Client: The target is small ribosomal subunit protein uS11c: MAKQIRKIGVRKTKRKIPKGVVHVQATFNNTIVTITDVRGEVLSWSSAGACGFKGTKKGTPFAAQTAAENAVRQVIDQGMKQAEIMISGPGSGRETAIRAIQAAGLGITLIRDVTPIPHNGCRPPKKRRV

The starting antibody Fv is: VH: EVQLVQSGAEVKKPGSSVKVSCKASGGTFSNYAVSWVRQAPGQGLEWMGGIISFIDHTNYAQKFQGRVTITADESTSTAYMELSSLRSEDTAVYYCARILFPKSPTFSGFGSWGQGTLVTVSS VL: NFMLTQPHSVSESPGKTVTISCTRSSGRIRTAVVYWYQQRPGSAPTTVIYRGTERPSGVPDRFSGSIDSSSNSASLTISGLKTEDEADYYCQSHETPFSPAVFGGGTKLTVL

Computed backbone of the complex, before any changes:
């Protein structure tokens, strides 16, 4: 049986998602914000480009703020109250994105820098100055 | 159903470069992440990198950083992977893969795979 | 960074059930970011499980996926084994949406 439905007993309710994870990728050329639930399901995303910034302006702190606000607003409507922040990359918008997330109404429970680093115990090929 | 058609097998010398193409037939790369995955003979799958055109984002596995370049040409629905400074250890089948769902900004969760391109690196 | 560890091989008889594990070395495994691929000899991989537990259209319902938070692992379970299920199976996951994708080492399933 594909499903069981009572006429009155079927409720299609909007699920509240009180906790989530905000993933920020801050590069020199772009800021991308993606918000997931604790299981990893993507709930919303935004980027500097999606907010209308172009060229080098996509890597600015103002673009980062705008992308973060846009993405966070979408999950506030779904009832999100708290989030961990996973932030990656060296871009100048890191602090600004964090502030925007907090100002939009999410309680920040954890901030972790997840920028990729070289594998421990393995040295990359020798680099030479030329 | 989208089909990903890759360029043909190549034989390369150490130190050279290879550029493999991946064309979407019956579909597009717009709104989808595209990844490149390789498989050396008798070995497992290894993610090399990917491109998410709709958020202007490209990322590479640490192992290939500096040697791999991944691009896409939306006008021809074609993605490319170029690997430089080839070594014998780069002998492998190279696959392109597109994520399953549109507008999902992730490099995991492939729905369509190319047929693979054998690149052989030998002197 | 993390690794996904799979058994090198498993075998089972036709009609029986096999479970292939995928254990994450560090950080918490999350249901919605786990995927499973089947690769028959000489062929490109195909997707059999996405988002930890869901099947793409066309994948038989005898394939199922699960997550065990206490062991920090995902599992692919194949019931009613058929000889056509003989293949290599890979799990895949990631840390964040934009981070590199990680594959498990692969499991060779033999159906005897």
């Amino acid at each position: 049986m594909a499903k069981q439905i009572r006429k009155i007993g079927v409720r299609k309710t909007k699920r509240k998602i009180p906790k989530g994870v905000v993933h920020v990728q801050a590069t020199f050329n772009n800021t991308i914000v993606t918000i997931t639930d604790v299981r990893g399901e993507v709930l919303s995303w935004s980027s500097a480009g999606a907010c209308g910034f172009k060229g080098t302006k996509k890597g600015t702190p103002f673009a980062a703020q705008t992308a973060a606000e846009n993405a966070v607003r979408q999950v506030i409507d779904q009832g999100m109250k708290q989030a961990e922040i996973m932030i990656s990359g060296p871009g100048s918008g890191r602090e600004t994105a964090i502030r925007a997330i907090q100002a939009a109404g999410l309680g920040i429970t954890l901030i972790r820098d997840v920028t990729p680093i070289p594998h421990n115990g393995c040295r990359p090929p020798k680099k030479r100055r030329v | 159903e989208v089909q990903l058609v890759q360029s043909g097998a190549e034989v390369k010398k150490p130190g050279s470069s290879v550029k493999v193409s991946c064309k979407a037939s019956g579909g597009t790369f717009s709104n989808y992440a595209v990844s490149w995955v390789r498989q050396a003979p008798g070995q497992g799958l290894e993610w090399m990198g990917g491109i998410i055109s709709f958020i202007d984002h490209t990322n590479y596995a640490q192992k290939f950083q500096g040697r791999v370049t991944i691009t896409a040409d939306e006008s021809t629905s074609t993605a490319y992977m170029e690997l430089s400074s080839l070594r014998s250890e780069d002998t492998a089948v190279y696959y392109c893969a597109r994520i399953l769902f549109p507008k999902s900004p992730t490099f995991s969760g492939f729905g369509s795979w190319g047929q693979g391109t054998l690149v052989t690196v030998s002197s | 960074n993390f690794m996904l560890t799979q058994p090198h091989s498993v075998s089972e008889s036709p009609g029986k059930t096999v479970t292939i594990s995928c254990t994450r070395s560090s950080g918490r495994i999350r249901t919605a970011v786990v995927y499973w691929y089947q690769q028959r000899p000489g062929s490109a991989p195909t997707t059999v499980i996405y988002r930890g537990t869901e099947r793409p259209s066309g994948v038989p319902d005898r394939f199922s996926g699960s997550i065990d938070s206490s062991s920090n692992s995902a599992s692919l379970t194949i019931s009613g084994l058929k000889t056509e299920d003989e293949a290599d199976y890979y799990c895949q996951s990631h840390e964040t949406p934009f981070s590199p994708a990680v594959f498990g080492g692969g499991t060779k399933l033999t159906v005897l």

Consultant: Every structure and binding effect discussed here is a computed prediction, with nothing measured.

Client: Numbering each chain sequentially and leaving target residues unprefixed, what do H:H57K, H:T106A, L:R30Y and L:V33F do together?

Consultant: This variant is predicted to bind worse than the start. Originally, H:H57 rests against Q25 and I32, H:T106 grazes V42, and L:R30 and L:V33 meet the target loop at R39 and G40. The variant has no reliable placement, and no single swap can be blamed.

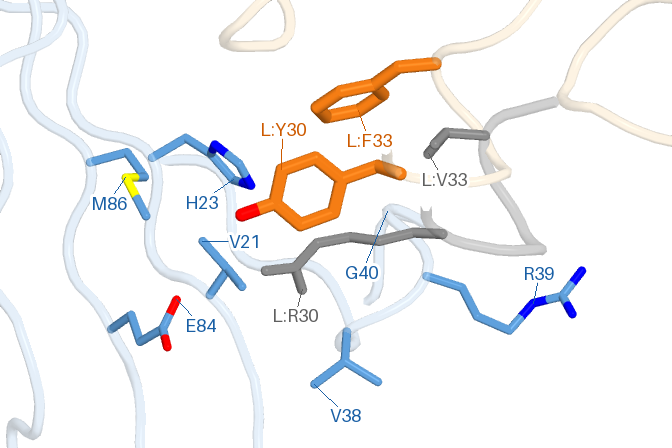
L:R30Y and L:V33F are shown near R39, G40 and E84, with old side chains gray, new ones orange and target residues blue. These views use one predicted model apiece and draw its polar contacts as dashes; some don't hold up in repeat predictions, and the text doesn't count them.

Client: What about L:R30I alone?

Consultant: It is computed to be unfavorable. The CDR-L1 arginine lies against R39, and a shorter, branched, uncharged isoleucine may fit that polar spot poorly, though its own contacts are uncertain.

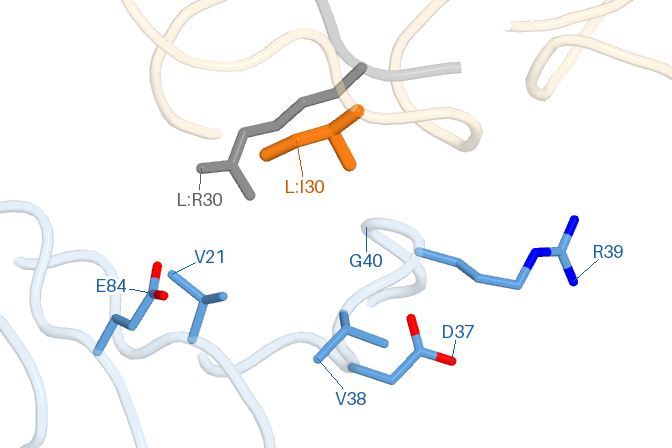
L:R30I is shown with V38, R39, G40 and E84.

Client: And L:R28V, in the same loop?

Consultant: That is also predicted to bind worse. L:R28 only brushes V38, and the valine variant cannot be placed with confidence, so the contacts leave the loss unexplained.

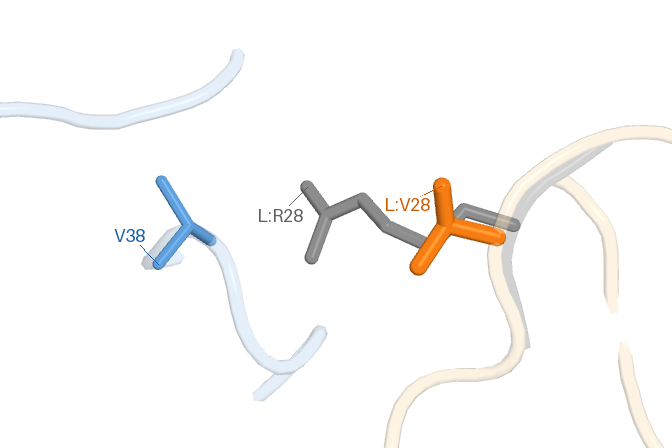
L:R28V is overlaid on the earlier pose beside V38.

Client: How does H:T106I fare in CDR-H3?

Consultant: Predicted binding is far worse. The threonine makes only glancing contact with V42. Isoleucine adds bulk and removes a hydroxyl, but without a dependable pose it is unclear whether either matters.

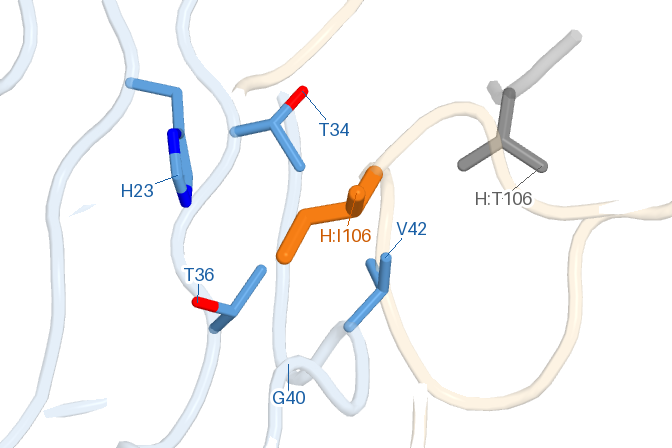
H:T106I is overlaid on the earlier pose near T34, T36 and V42.

Client: What happens with L:F98T?

Consultant: It is predicted to bind far better and replaces the start as the current lead. The CDR-L3 phenylalanine covers H23, Q25, I32 and T34 on the target's strands, whereas threonine hydrogen-bonds to Q25. The binder shifts, bringing L:E95 against V114 and L:P97 against V42. This largely polar patch seems to prefer a small hydrogen-bonding partner to a bulky ring.

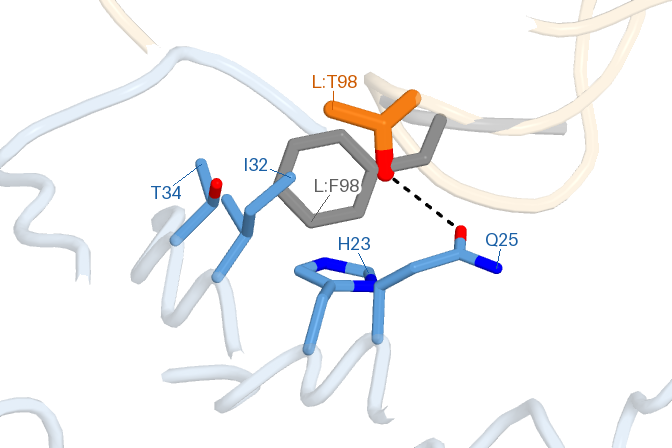
L:F98T is shown with H23, Q25, I32 and T34.

Client: From there, what about H:K103R, H:P105G, L:A32G and L:T98F?

Consultant: The set is computed to be strongly unfavorable. In the current lead, H:K103 makes a backbone hydrogen bond with W45, H:P105 leans on W45, and L:A32 bonds backbone to backbone with R39. No trustworthy pose emerges afterward. The glycines may loosen their loops, and phenylalanine lacks the hydroxyl for Q25, but these effects cannot be separated.

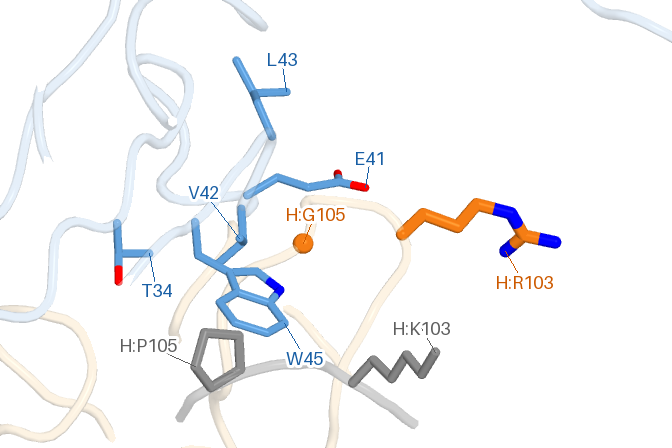
H:K103R and H:P105G are overlaid on the earlier pose near V42 and W45.

Client: How about H:D56F, L:R28K, L:T31V and L:T98I?

Consultant: This variant is predicted to bind worse than the current lead. H:F56 keeps the backbone bond to N30 and meets G49 and A50, but the aspartate's salt bridge to K58 is gone, as is the one from L:R28 to E84. L:V31 settles against R39, L:I98 trades the Q25 hydrogen bond for contact with Q25 and I32, and L:E95 leaves V114 as the binder moves. Added nonpolar contact apparently fails to repay the lost polar pairings.

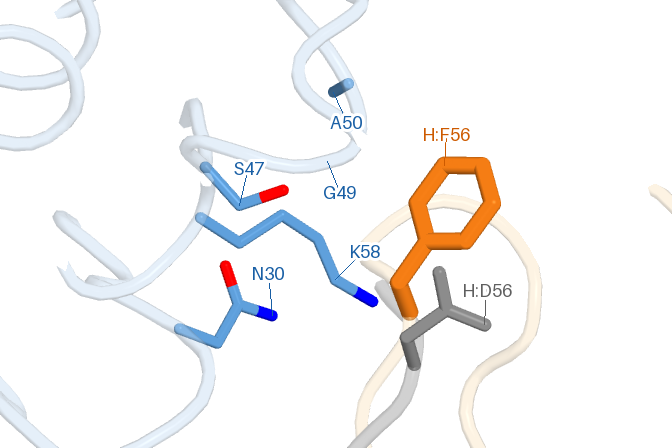
H:D56F is shown with N30, G49, A50 and K58.

Client: What does H:H57F do by itself?

Consultant: It makes predicted binding far worse. The CDR-H2 histidine sits against Q25 and I32. Phenylalanine keeps a flat ring without the polar nitrogens, but its placement is too uncertain to reveal why it fares badly here.

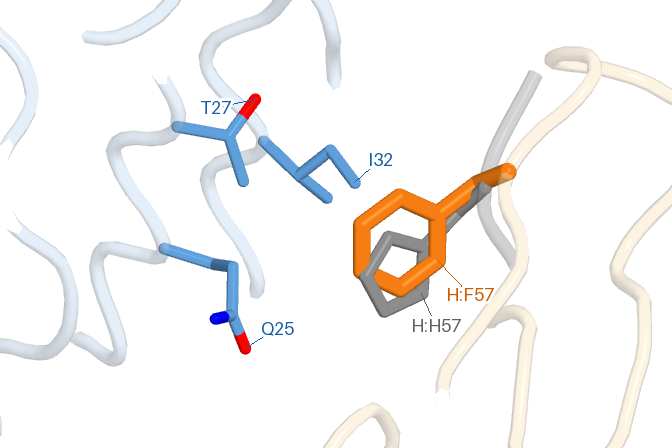
H:H57F is overlaid on the earlier pose with Q25, T27 and I32.

Client: And H:S53T?

Consultant: Computed binding is about the same, so the swap is not kept. The pose moves, but neither residue holds a steady contact with the target, which may be why an extra methyl matters little.

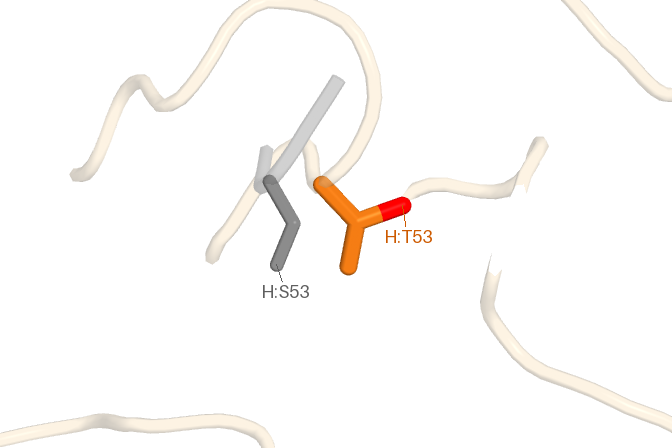
H:S53T is shown with no target residue close enough to draw.

Client: What comes of H:K103W, H:P105F, L:R51K and L:P97Q?

Consultant: Together they are predicted to bind far worse. They alter both CDR-H3 contacts with W45, the L:R51 salt bridge to E41, and the fit of L:P97 against H23, T34 and V42. The new arrangement is unresolved. Adding two large rings while removing two prolines could plausibly distort the loops.

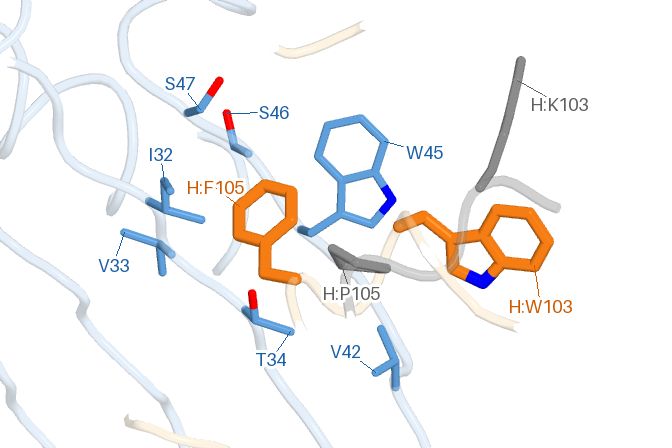
H:K103W and H:P105F are overlaid on the earlier pose near I32, V42 and W45.

Client: What about L:R30G?

Consultant: That is computed to be highly unfavorable. Glycine loses the arginine's contact with R39 and makes no stable replacement, while the binder shifts and L:P97 comes off V42. Taken with the isoleucine result, this suggests that arginine's reach or charge helps position the light chain.

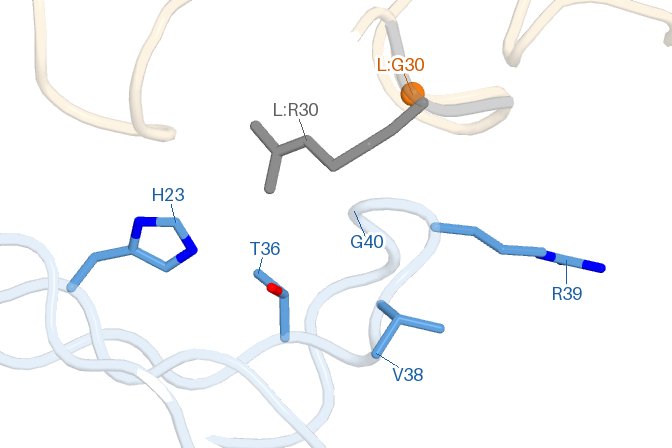
L:R30G is shown with V38, R39 and G40.

Client: How do H:I52G, H:H57F, L:V33S and L:S99G fare?

Consultant: This variant is predicted to bind far better and becomes the current lead, adding all four swaps to L:F98T. H:F57 keeps Q25 and I32 and also reaches T27 and N30. Position H:52 has no steady target contact before or after, L:S33 only skims R39 and G40 where valine pressed on G40, and L:99 still just grazes Q25. Elsewhere, H:I55 moves its backbone hydrogen bond from N30 to S47, H:D56 meets G49, and L:T96 gains a hydrogen bond to H23.

Since H:H57F alone is strongly unfavorable in the predictions, its companions evidently matter. Glycine at H:52 might make room for the ring, but no variant isolates that.

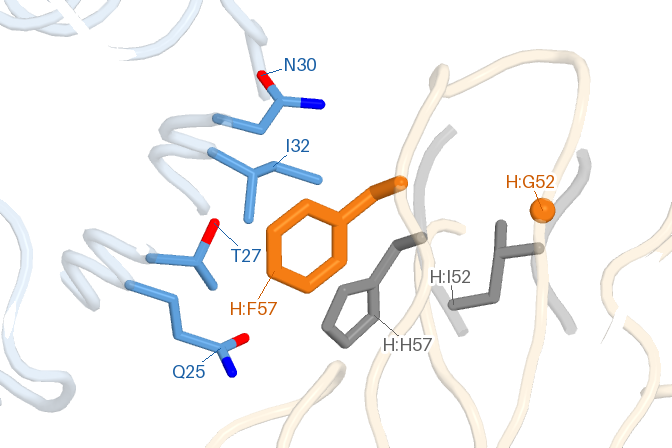
H:H57F and H:I52G are shown with Q25, T27, N30 and I32.

Client: Next, what about H:I55R, H:F57H, L:R51N and L:E95Y?

Consultant: They are predicted to bind far worse than the current lead. H:R55 gives up I32, W45 and S47, H:H57 retains only I32, and L:N51 loses the E41 salt bridge. H:D56 also leaves N30 and G49, and L:T96 loses its bond to H23. L:Y95 adds M86 and H:K103 bonds to W45, but those gains seem too small to offset so much lost contact.

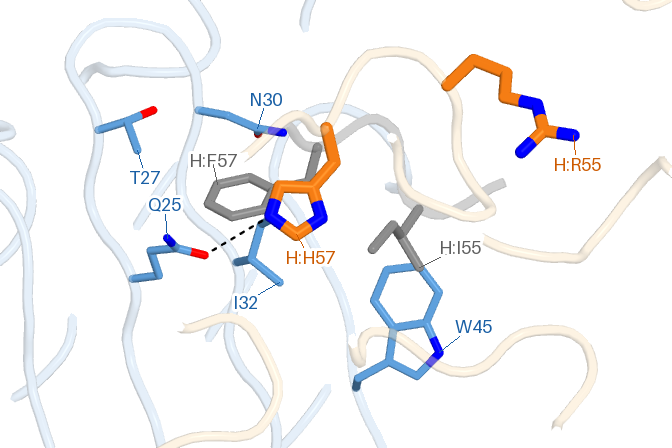
H:F57H and H:I55R are shown with Q25, N30, I32 and W45.

Client: And H:I55Y, H:D56P, L:E95D and L:T96I?

Consultant: The computed effect is very unfavorable. L:D95 gains a backbone hydrogen bond to H23, and L:I96 exchanges its own H23 bond for broader contact that includes M86 and V114. In the shifted pose, however, H:Y55 touches W45 and G49 without holding I32 or S47, H:P56 loses all the aspartate's contacts, and H:F57 leaves Q25, T27 and N30. Extra CDR-L3 contact appears unable to compensate for a dislodged CDR-H2.

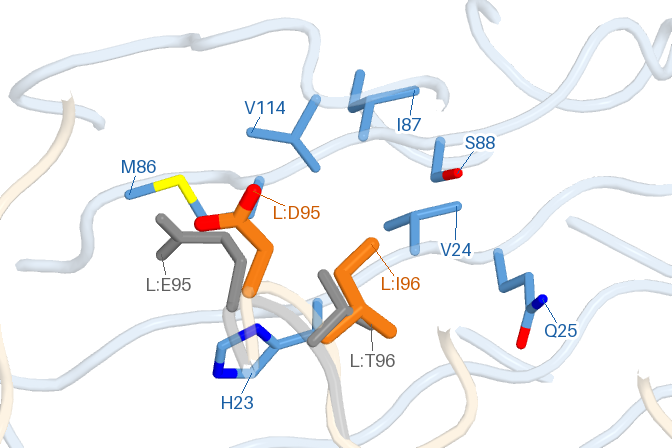
L:T96I and L:E95D are shown with H23, M86 and V114.

Client: What does L:T98L do alone?

Consultant: It is predicted to bind far worse. Threonine now holds Q25 through both backbone and side-chain hydrogen bonds, while leucine finds no lasting contact. The binder moves, and CDR-H2 loses contacts with S47, G49 and N30. The small polar residue probably helps seat both chains.

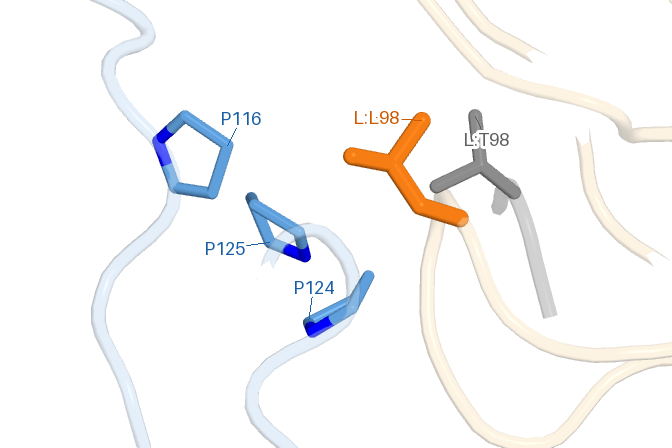
L:T98L is shown near P116, P124 and P125, with the old binder overlaid on the new pose.

Client: How about H:F54M, H:D56N, L:P97S and L:T98F?

Consultant: That combination is computed to be strongly unfavorable. It removes the ring against W45, the charge paired with K58, the proline against H23, T34 and V42, and the hydroxyl bonded to Q25. Any of these could contribute, and the new contacts cannot be assigned reliably.

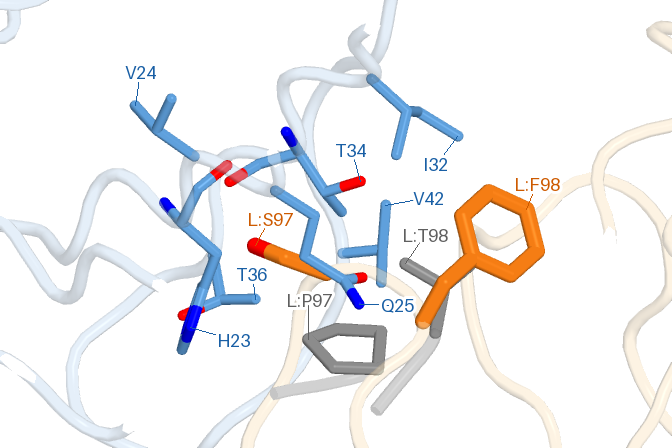
L:P97S and L:T98F are overlaid on the earlier pose near H23, Q25, T34 and V42.

Client: And H:D56Q, L:R30I, L:T31Y and L:T98Y?

Consultant: Predicted binding is far worse again. In the current lead, H:D56 pairs with K58, L:R30 pairs with E84 and bonds to the V38 backbone, L:T31 brushes R39, and L:T98 holds Q25. The variant has no convincing pose, but losing two charges and putting a large ring by Q25 are plausible causes.

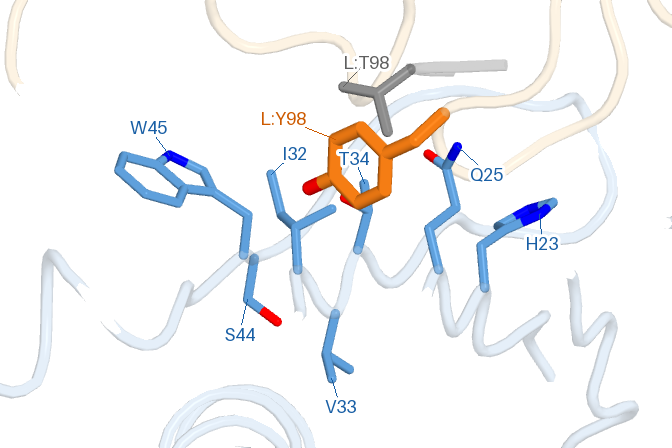
L:T98Y is overlaid on the earlier pose near H23, Q25, I32 and W45.

Client: Which design comes out best overall?

Consultant: The one carrying H:I52G, H:H57F, L:V33S, L:F98T and L:S99G, which is predicted to bind far better than the start, with a confidently modelled interface: VH: EVQLVQSGAEVKKPGSSVKVSCKASGGTFSNYAVSWVRQAPGQGLEWMGGIGSFIDFTNYAQKFQGRVTITADESTSTAYMELSSLRSEDTAVYYCARILFPKSPTFSGFGSWGQGTLVTVSS VL: NFMLTQPHSVSESPGKTVTISCTRSSGRIRTASVYWYQQRPGSAPTTVIYRGTERPSGVPDRFSGSIDSSSNSASLTISGLKTEDEADYYCQSHETPTGPAVFGGGTKLTVL

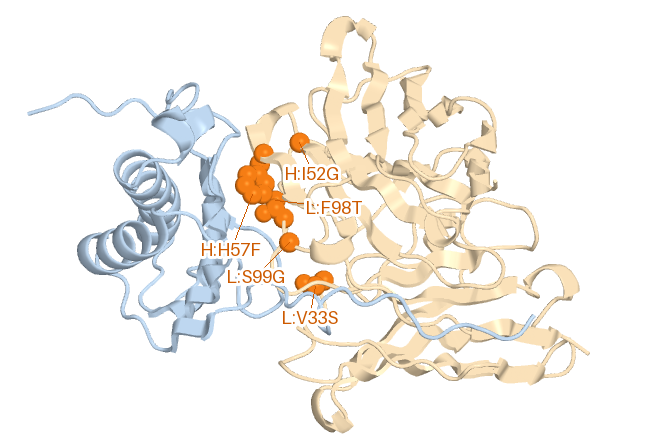
The whole final complex shows the target in pale blue and the binder in pale orange, with side chains that differ from the start as orange spheres.

Client: So what does this target want from a binder?

Consultant: The predictions favor small hydrogen-bonding side chains against its polar strand residues. The clearest case is L:T98 at Q25, accompanied by L:T96 at H23 and the compact L:P97. In CDR-H2 they favor hydrophobic contact, with H:F54 and H:I55 on W45, and H:I55 and H:F57 on I32. H:P105 adds to the W45 contact. H:F57 is favored only alongside H:G52, L:S33 and L:G99.

Around these, the favored design matches charges: H:D56 with K58, L:R28 and L:R30 with E84, and L:R51 with E41. Only the two CDR-L1 arginines are supported by single swaps. Framework contacts, including L:D88 with R128, also appear but are untested.

The predictions argue against bulky or nonpolar residues at L:98, shortening those arginines, and trading salt bridges or CDR-H2 contacts for more nonpolar contact elsewhere.